A nanobody against an actinomycete glutaredoxin

The starting design was a nanobody set against a glutaredoxin family protein from Actinomycetes, with its three binding loops, the CDRs, and part of its framework facing the target. All structures and binding effects described here came from computational prediction, and none was measured at the bench. Residues are numbered sequentially along each chain, without an antibody scheme.

Target: MGNVSATQKTPVVTLMTRAGCPSCATAQTALEAILADYGLTLQVHDVDQLAGDGDPQPRAEYGDRVPVILLDGAEHGYWEVDEDRLRADLHARR

Starting design: QVQLVESGGGLVQAGGSLRLSCAASGFTFSDYDVHWYRQAPGKEREWVAAIKSSNGNTHYADSVKGRFTISRDNAKNTVYLQMNSLKPEDTAVYYCNVVEFGEGTPGEKYWGQGTQVTVSS

Here is the predicted structure of the unmutated complex.
Amino acid sequence: MGNVSATQKTPVVTLMTRAGCPSCATAQTALEAILADYGLTLQVHDVDQLAGDGDPQPRAEYGDRVPVILLDGAEHGYWEVDEDRLRADLHARR
Amino acid sequence: QVQLVESGGGLVQAGGSLRLSCAASGFTFSDYDVHWYRQAPGKEREWVAAIKSSNGNTHYADSVKGRFTISRDNAKNTVYLQMNSLKPEDTAVYYCNVVEFGEGTPGEKYWGQGTQVTVSS
Repeated sequence: MGNVSATQKTPVVTLMTRAGCPSCATAQTALEAILADYGLTLQVHDVDQLAGDGDPQPRAEYGDRVPVILLDGAEHGYWEVDEDRLRADLHARR
Repeated sequence: QVQLVESGGGLVQAGGSLRLSCAASGFTFSDYDVHWYRQAPGKEREWVAAIKSSNGNTHYADSVKGRFTISRDNAKNTVYLQMNSLKPEDTAVYYCNVVEFGEGTPGEKYWGQGTQVTVSS
């Protein structure tokens, strides 16, 4: 794998979540541990909070199938964290 | 060439039933998670149900639990959505998709063209 260009932006990893979701808590813990190795902070969005703030689309898309993981705004996985695939994708971007 | 074709939509009275089909060509469904989504006019697309490739486990949106059943027939390379106790709010275009996860890229989704379901009161 070659180096990426100097114009590459810092990757953004997002977790779509809800309160009272044990699998979401598990995914968050796993993602935070992985992202720490890359100096990245996990972005966590509660879909009910977003709907209450006037943005209901994430709840419609993700709310009944959380946890959902996004990488740079694109769906990367859901329910379980695929650590090997996520690390490979993060490494290629940094 | 990958193609997904939905069928089985139509007009039905509230309380009725329909069975939607999603047939795949160009790939084998058994290797992929399959999802159903729907979109009503003027509303955001919403997730409805899924079936996992690895273990066959099924998942449903709260609004359809107990009324809809997703299933897979690997011999026919087809996924079904059995919709019972239909309500007017189930009126939408229903889409199936598959999610393919590969190294180096986010999960790739392939979509069908959709099938219209209309539930009259």

The binder's Asp33 and His35, in CDR1, hydrogen-bonded to the target's Tyr78, while Lys52 and His59, in CDR2, rested on the target's Trp79. CDR3 followed the target strand from Ala74 to Tyr78 and reached Arg85 and Asp89 on a helix. The framework met the target's Gln57, Glu61, Asp64 and Arg65. This design served as the current lead until another bettered it.

Carrying F101L+G102L, the modelled complex appeared far less stable than the current lead. In CDR3, Phe101 had lain across the target's His76, Gly77, Tyr78 and Arg85, and Gly102 had only grazed Arg85. The variant had no reliable placement, so I could not tell which leucine was responsible.

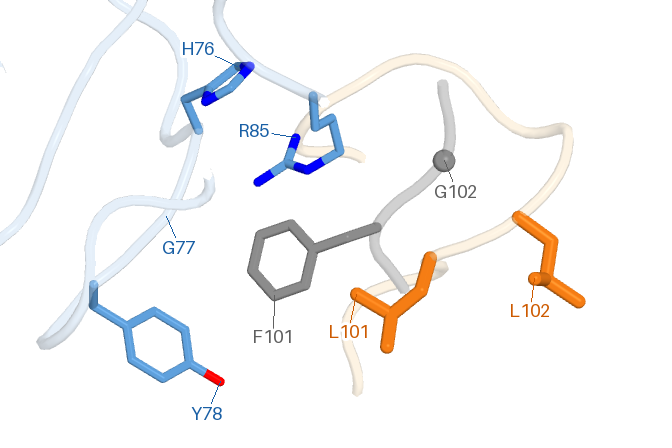
F101L+G102L laid onto the earlier pose near the target's His76, Tyr78 and Arg85, with old side chains gray, new ones orange and target residues blue. Throughout, dashed lines are the polar contacts of just the one model drawn; the text follows the consensus of the predictions, so the two can differ.

For predicted binding, G107A+K109R was an improvement, and it became the current lead. Like the glycine before it, Ala107 in CDR3 made a backbone-to-backbone hydrogen bond with the target's Glu75. Arg109 kept the lysine's salt bridge to Glu75 and stayed near the target's like-charged Arg65, but gave up the bridge to Glu61. The binder's Tyr37 and Glu44 lost contacts, while its His35 and Trp47 gained packing on the target's Trp79. That extra aromatic contact may have outweighed the losses.

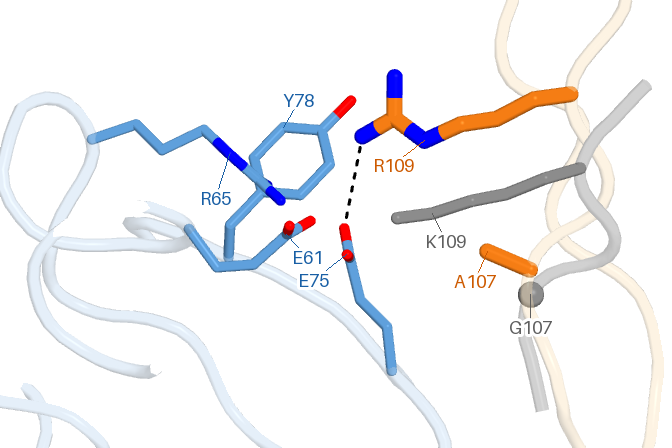
G107A+K109R beside the target's Glu61, Arg65, Glu75 and Tyr78.

My guess from the prediction was that A50M+T105I greatly weakened binding. Ala50 in CDR2 had sat against the target's Trp79, and Thr105 in CDR3 against its His76. No dependable pose emerged. Methionine may have been too long for a space that a methyl group already filled, though isoleucine also removed the threonine's hydroxyl.

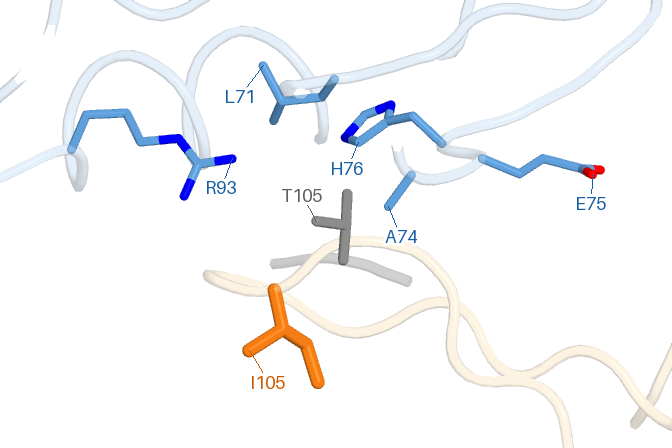
T105I among the target's Ala74, Glu75 and His76.

Versus the current lead, K52R+G102T was predicted to be the stronger binder, and it took over. Lys52 had simply leaned on the target's Trp79. Arg52 also packed on Tyr78, hydrogen-bonded to its backbone and formed a salt bridge with the target's Glu80. Thr102 made a backbone hydrogen bond to the target's Arg85, and the neighbouring Glu103 settled onto that helix at Arg85 and Ala88. Both sites gained contacts, so either mutation could have contributed.

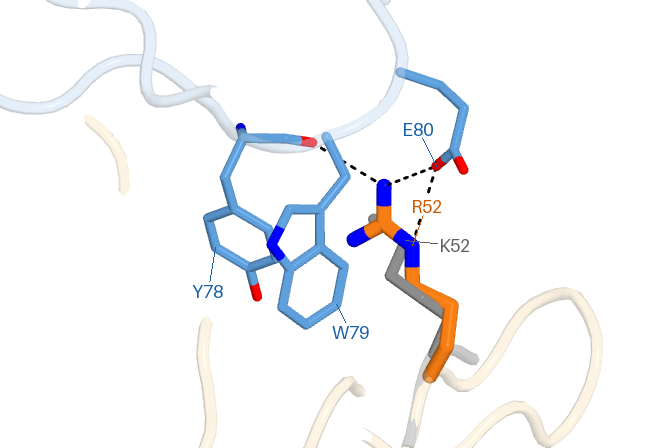
K52R beside the target's Tyr78, Trp79 and Glu80.

I'd call H59I+P106R a heavy loser for predicted binding. Ile59 still touched the target's Trp79, as the histidine had. In CDR3, however, Pro106 had packed on the target's Ala74, whereas Arg106 merely brushed Arg85. The binder's Arg52 and Thr102 also lost their hydrogen bonds to Tyr78 and Arg85. Removing the proline may have loosened the loop, besides bringing one positive charge toward another.

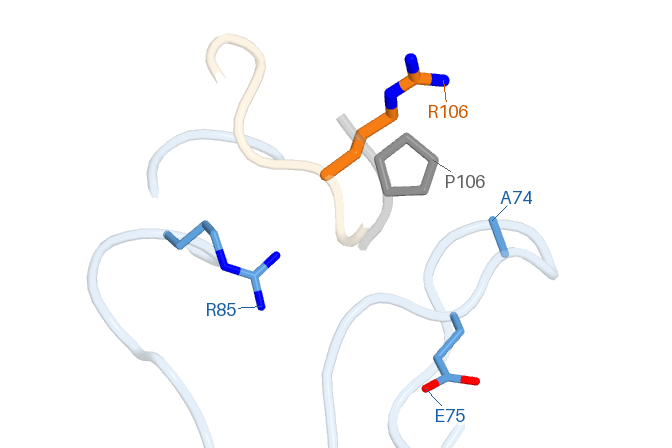
P106R near the target's Ala74, Glu75 and Arg85.

With R52S+T102S on the binder, computed affinity fell far below that of the current lead, and no convincing pose was found. Serine was probably too short to reproduce the reach of Arg52 across the target's Tyr78 and Trp79. Thr102 had bonded to the target's Arg85 through its backbone, so any cost of losing its methyl group was presumably indirect.

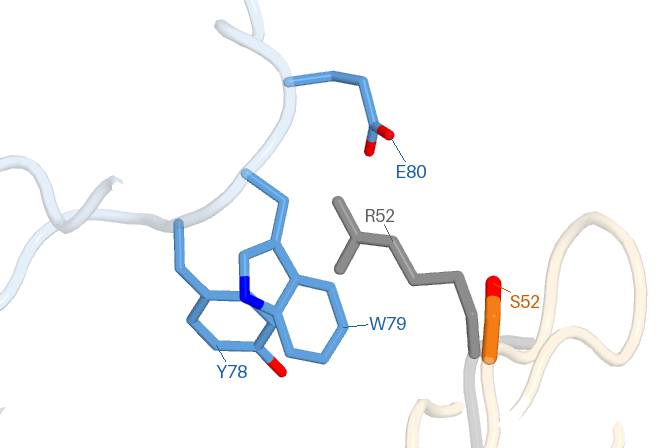
R52S laid onto the earlier pose beside the target's Tyr78, Trp79 and Glu80.

Carrying D33L+A50S, the predicted complex appeared less stable than the current lead. The binder adopted a different pose, with Ser50 still on the target's Trp79 but Leu33 against Arg65 and Trp79. Asp33 had both packed on and hydrogen-bonded to the target's Tyr78. A leucine side chain cannot make that bond, which may explain the move.

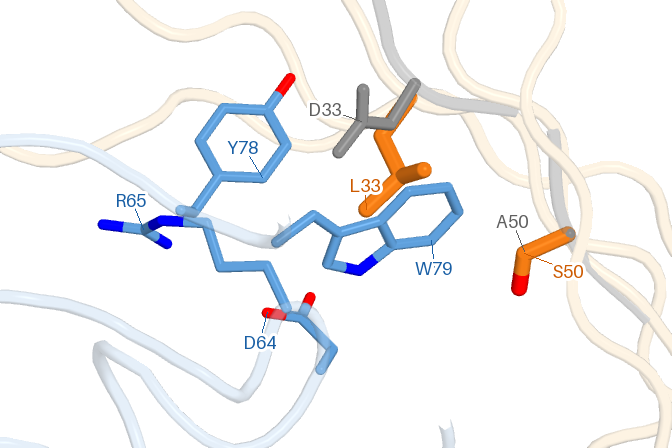
D33L+A50S with the old binder laid onto the new pose, near the target's Asp64, Arg65, Tyr78 and Trp79.

In modelled binding, H59L+F101M+T102S+A107R was severely impaired. Leu59 stayed on the target's Trp79, but Met101 hardly reached Tyr78, where the phenylalanine had packed, and Ser102 lost the bond to Arg85. Arg107 preserved the backbone link to the target's Glu75 while pressing on His76 and the like-charged Arg85. The binder's Arg52 also let go of Tyr78. Thinner packing and charge repulsion were both plausible causes.

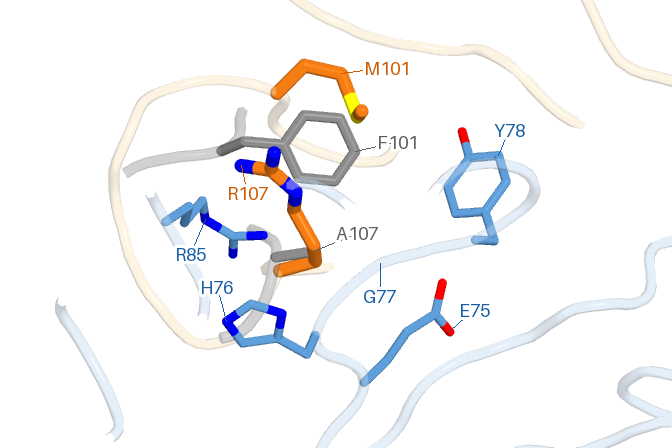
A107R and F101M near the target's Glu75, His76, Tyr78 and Arg85.

My reading of the model was that D33A+V99A sharply weakened binding. Asp33 had hydrogen-bonded to the target's Tyr78, and Val99 in CDR3 had lightly touched it. The variant could not be placed with confidence. Trimming both side chains probably left that tyrosine short of a polar partner and of cover.

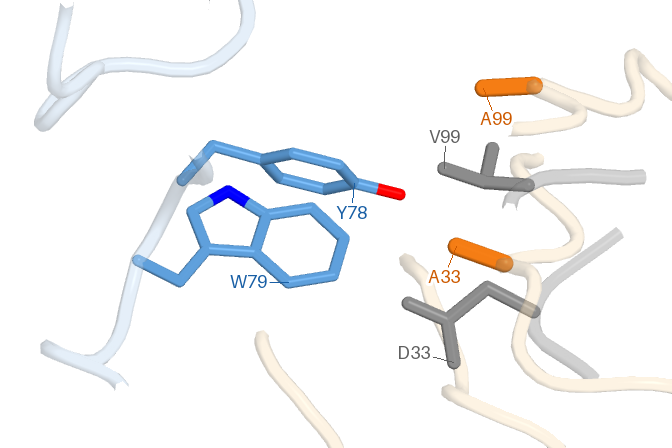
D33A+V99A beside the target's Tyr78 and Trp79.

Against the current lead, F101V+E103Q was expected to be much the weaker binder. Val101 kept the contact with the target's Arg85 but lost Tyr78, while Gln103 kept Ala88 but lost Arg85. Each new residue held only one of its predecessor's two partners, and valine was probably too short to span strand and helix.

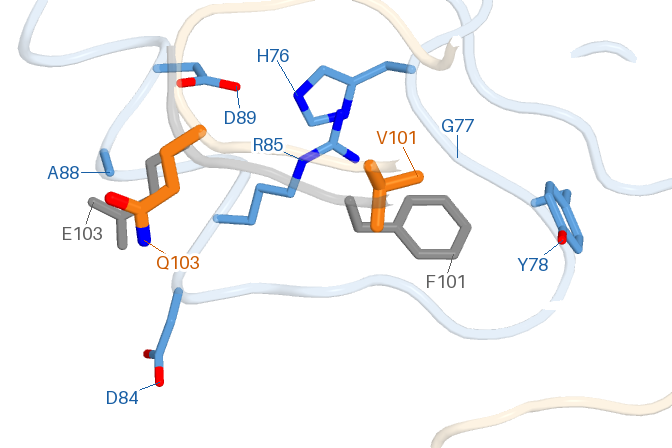
F101V+E103Q among the target's Tyr78, Arg85, Ala88 and Asp89.

I'd count D33E+H59Y a large predicted loss for binding. The original residues had met the target's Tyr78 and Trp79 respectively, and the variant gave no trustworthy pose. Glutamate preserved the charge, but its extra carbon may have misplaced the carboxylate, and tyrosine may have crowded the target's tryptophan.

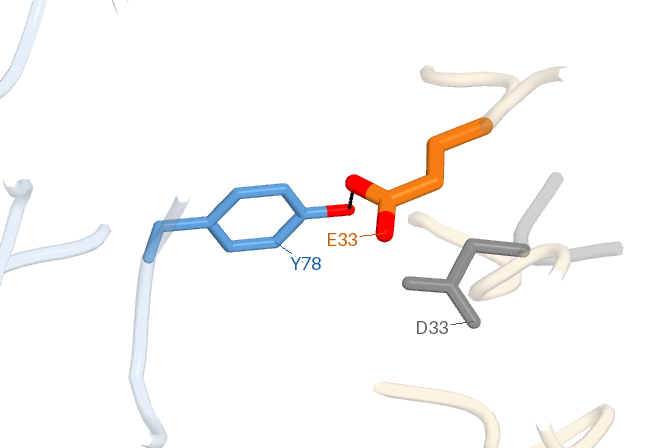
D33E beside the target's Tyr78.

With V99R+F101L, predicted affinity decreased steeply relative to the current lead. Where valine had just touched the target's Tyr78, Arg99 packed on it and formed salt bridges with Glu61 and Glu75, though close to the target's Arg65. Leu101 kept the phenylalanine's partners, Tyr78 and Arg85, and the binder's Tyr37 regained its hydrogen bonds. These added contacts did not explain the result, although burying a charge near another arginine may have been costly.

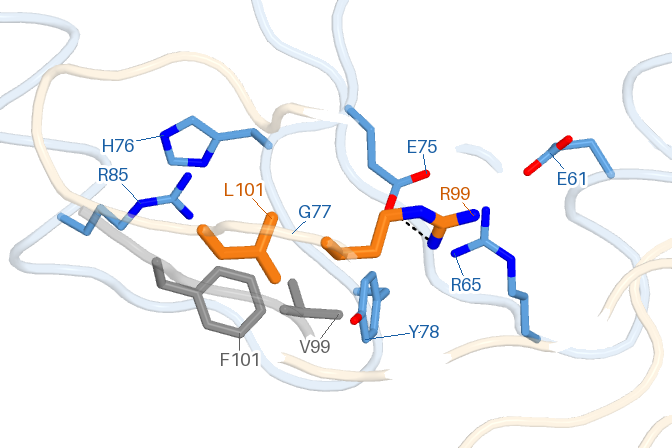
V99R+F101L among the target's Glu61, Arg65, Glu75, Tyr78 and Arg85.

Carrying R52K+T102I+G104L+R109K, the complex was computed to be less stable than the current lead. Lys52 retained only the target's Trp79, dropping the arginine's contacts with Tyr78 and Glu80. In CDR3, Ile102 and Leu104 preserved the backbone bonds to the target's Arg85 and Asp89, and Lys109 the salt bridge to Glu75, but Glu103 slipped off Arg85. The lost contacts may have mattered, though no single mutation could be blamed.

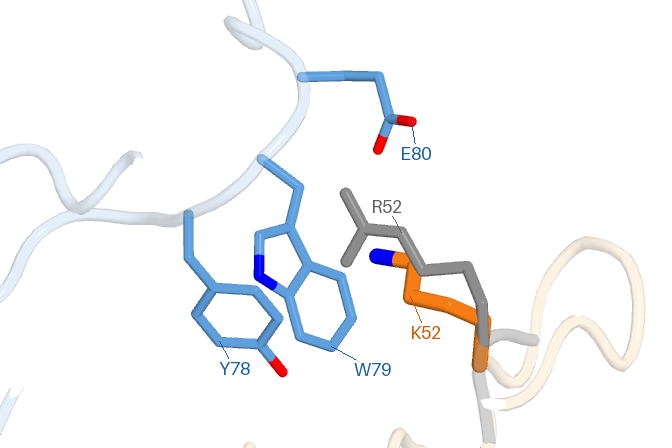
R52K beside the target's Tyr78, Trp79 and Glu80.

Predicted binding for D33T+G104S was badly impaired, with no credible pose. Asp33 had bonded to the target's Tyr78, and the backbone of Gly104 to its Asp89. Threonine's neutral hydroxyl may have been a poor substitute for the carboxylate, and serine may have restricted a turn that suited glycine.

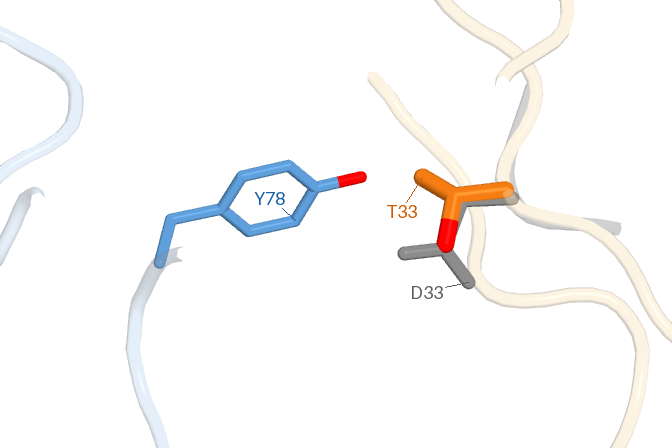
D33T laid onto the earlier pose beside the target's Tyr78.

My guess, on the modelling, was that H35S+F101I weakened binding greatly. His35 had hydrogen-bonded to the target's Tyr78 and packed on both it and Trp79, while Phe101 had spanned Tyr78 and Arg85. The prediction settled on no pose, perhaps because two of the rings surrounding that tyrosine had been removed at once.

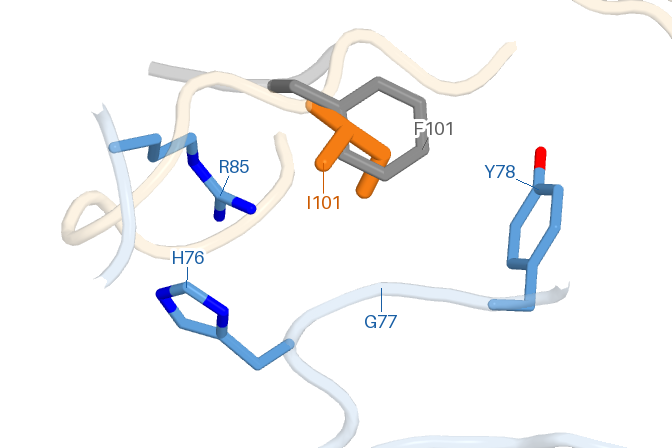
F101I laid onto the earlier pose near the target's His76, Tyr78 and Arg85.

Next to the current lead, H35W+E103W was modelled as a far weaker binder. Trp35 kept the histidine's contacts and added the target's Arg65, but the binder's Asp33 lost its packing on Tyr78 and Arg52 its bond to that residue's backbone. Trp103 held the target's Ala88 and lost Arg85. The bulky rings seemed to displace useful contacts.

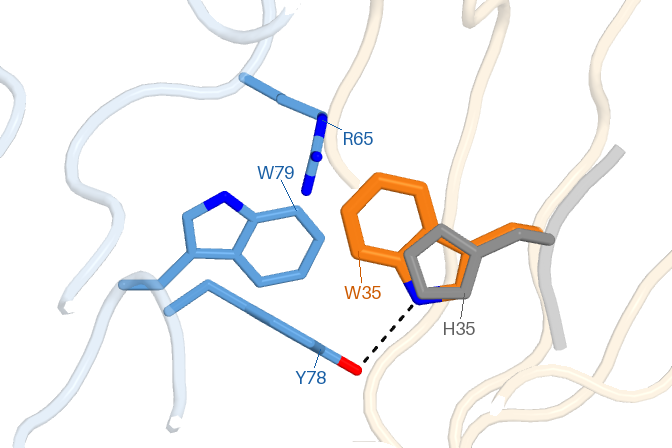
H35W among the target's Arg65, Tyr78 and Trp79.

I'd rate A50Y+A107P a major loser for computed binding, and it had no reliable placement. Tyrosine was probably too large where Ala50 had met the target's Trp79. Proline has no backbone NH and constrains the chain, so it could also have broken the pairing between the binder's Ala107 and the target's Glu75.

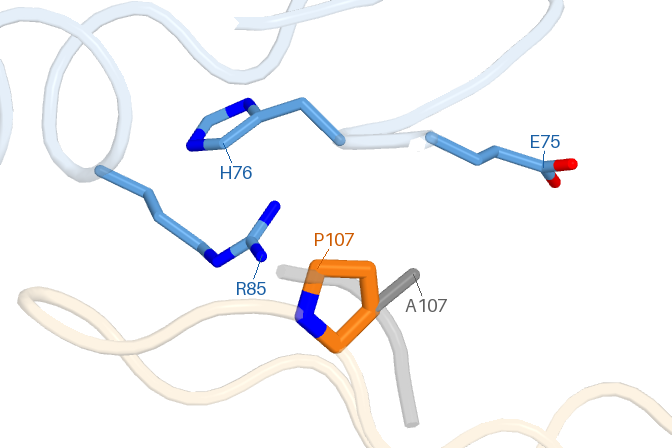
A107P laid onto the earlier pose near the target's Glu75, His76 and Arg85.

With V34P+R52K+F101L+E103I, predicted affinity increased, and this design became the current lead. Pro34 in CDR1, like the valine, made no persistent target contact. Lys52 lacked the salt bridge to the target's Glu80, but this time kept the backbone bond to Tyr78 and the packing on Tyr78 and Trp79, while the binder's Asn55 picked up a hydrogen bond to Glu80. Leu101 still spanned the target's Tyr78 and Arg85, Ile103 lay on Arg85 and Ala88, and Ala107 gained packing on Glu75.

Isoleucine may have suited that helix surface better than an acid close to the target's Asp89, and proline may have stiffened CDR1, but neither was tested alone. R52K and F101L had both appeared in poorer designs, so their company evidently mattered.

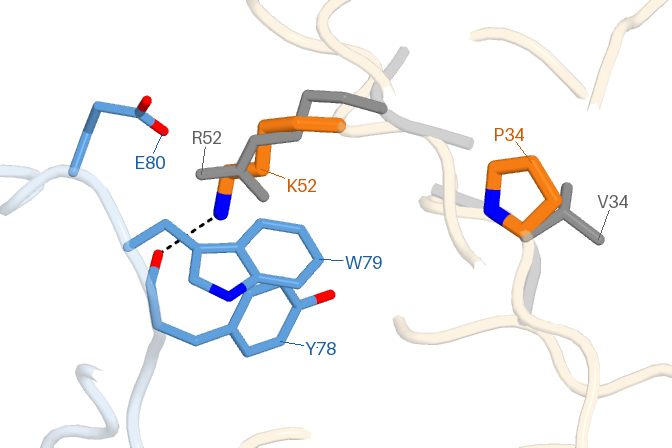
R52K and V34P with the target's Tyr78, Trp79 and Glu80.

Carrying H59F+G104M, the predicted complex appeared far less stable than the current lead. Phe59 stayed on the target's Trp79, and Met104 kept the backbone bond to Asp89 while adding packing on Ala88 and Ala92. The binder's Tyr37 and Arg45 also gained polar contacts. Nothing in these contacts accounted for the drop.

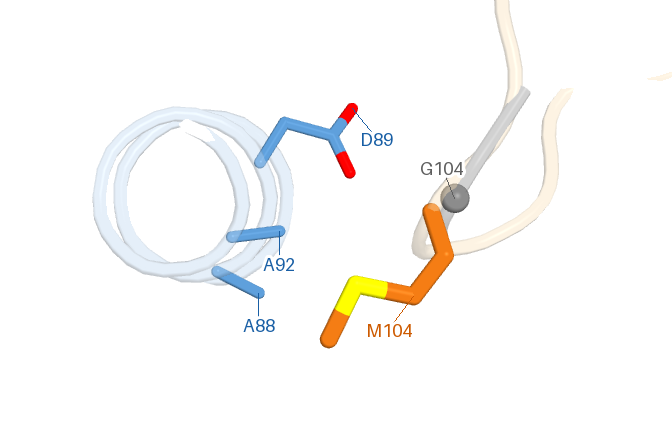
G104M beside the target's Ala88, Asp89 and Ala92.

The best design overall was therefore the one made by V34P+R52K+F101L+E103I. It differed from the start by V34P+F101L+G102T+E103I+G107A+K109R, position 52 having returned to lysine. It was predicted to bind far better than the starting design, with a confidently modelled interface.

Final design: QVQLVESGGGLVQAGGSLRLSCAASGFTFSDYDPHWYRQAPGKEREWVAAIKSSNGNTHYADSVKGRFTISRDNAKNTVYLQMNSLKPEDTAVYYCNVVELTIGTPAERYWGQGTQVTVSS

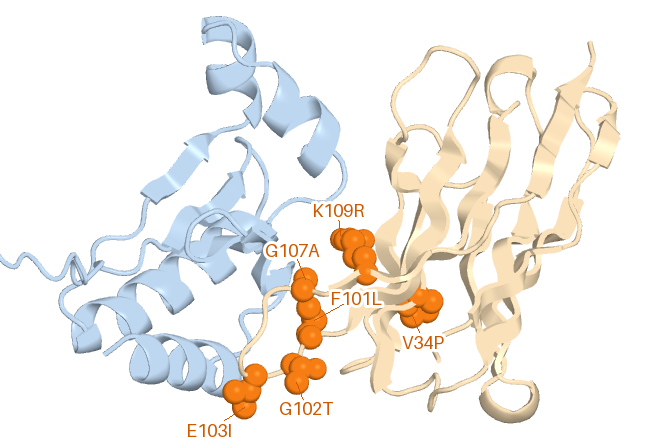
The whole final complex, with the target pale blue, the binder pale orange and the side chains that differ from the start as orange spheres.

The predictions favored a binder that enclosed the target's Tyr78 and Trp79. On the binder, that meant Asp33 and His35 hydrogen-bonding to the tyrosine, Val99 beside it, and Trp47, a small Ala50 and His59 against the tryptophan. Position 52 suited a long basic side chain, lysine or arginine, able to reach the backbone of Tyr78.

In CDR3, the predictions favored leucine or phenylalanine at 101 to span the target's Tyr78 and Arg85, with Ile103 on the helix. Thr102, Gly104 and Thr105 supplied backbone bonds to the target's Arg85 and Asp89, Pro106 covered its Ala74, and Ala107 and Arg109 held its Glu75 by backbone pairing and a salt bridge.

They disfavored replacing the binder's Asp33, His35, Ala50, His59 or Gly104, shortening 52 to serine, putting valine, isoleucine or methionine at 101, placing proline at 107, and adding arginine at 99, 106 or 107 near the target's own arginines. Every design carried several mutations, so these preferences remain inferences from combinations, and extra contacts alone did not ensure better predicted binding.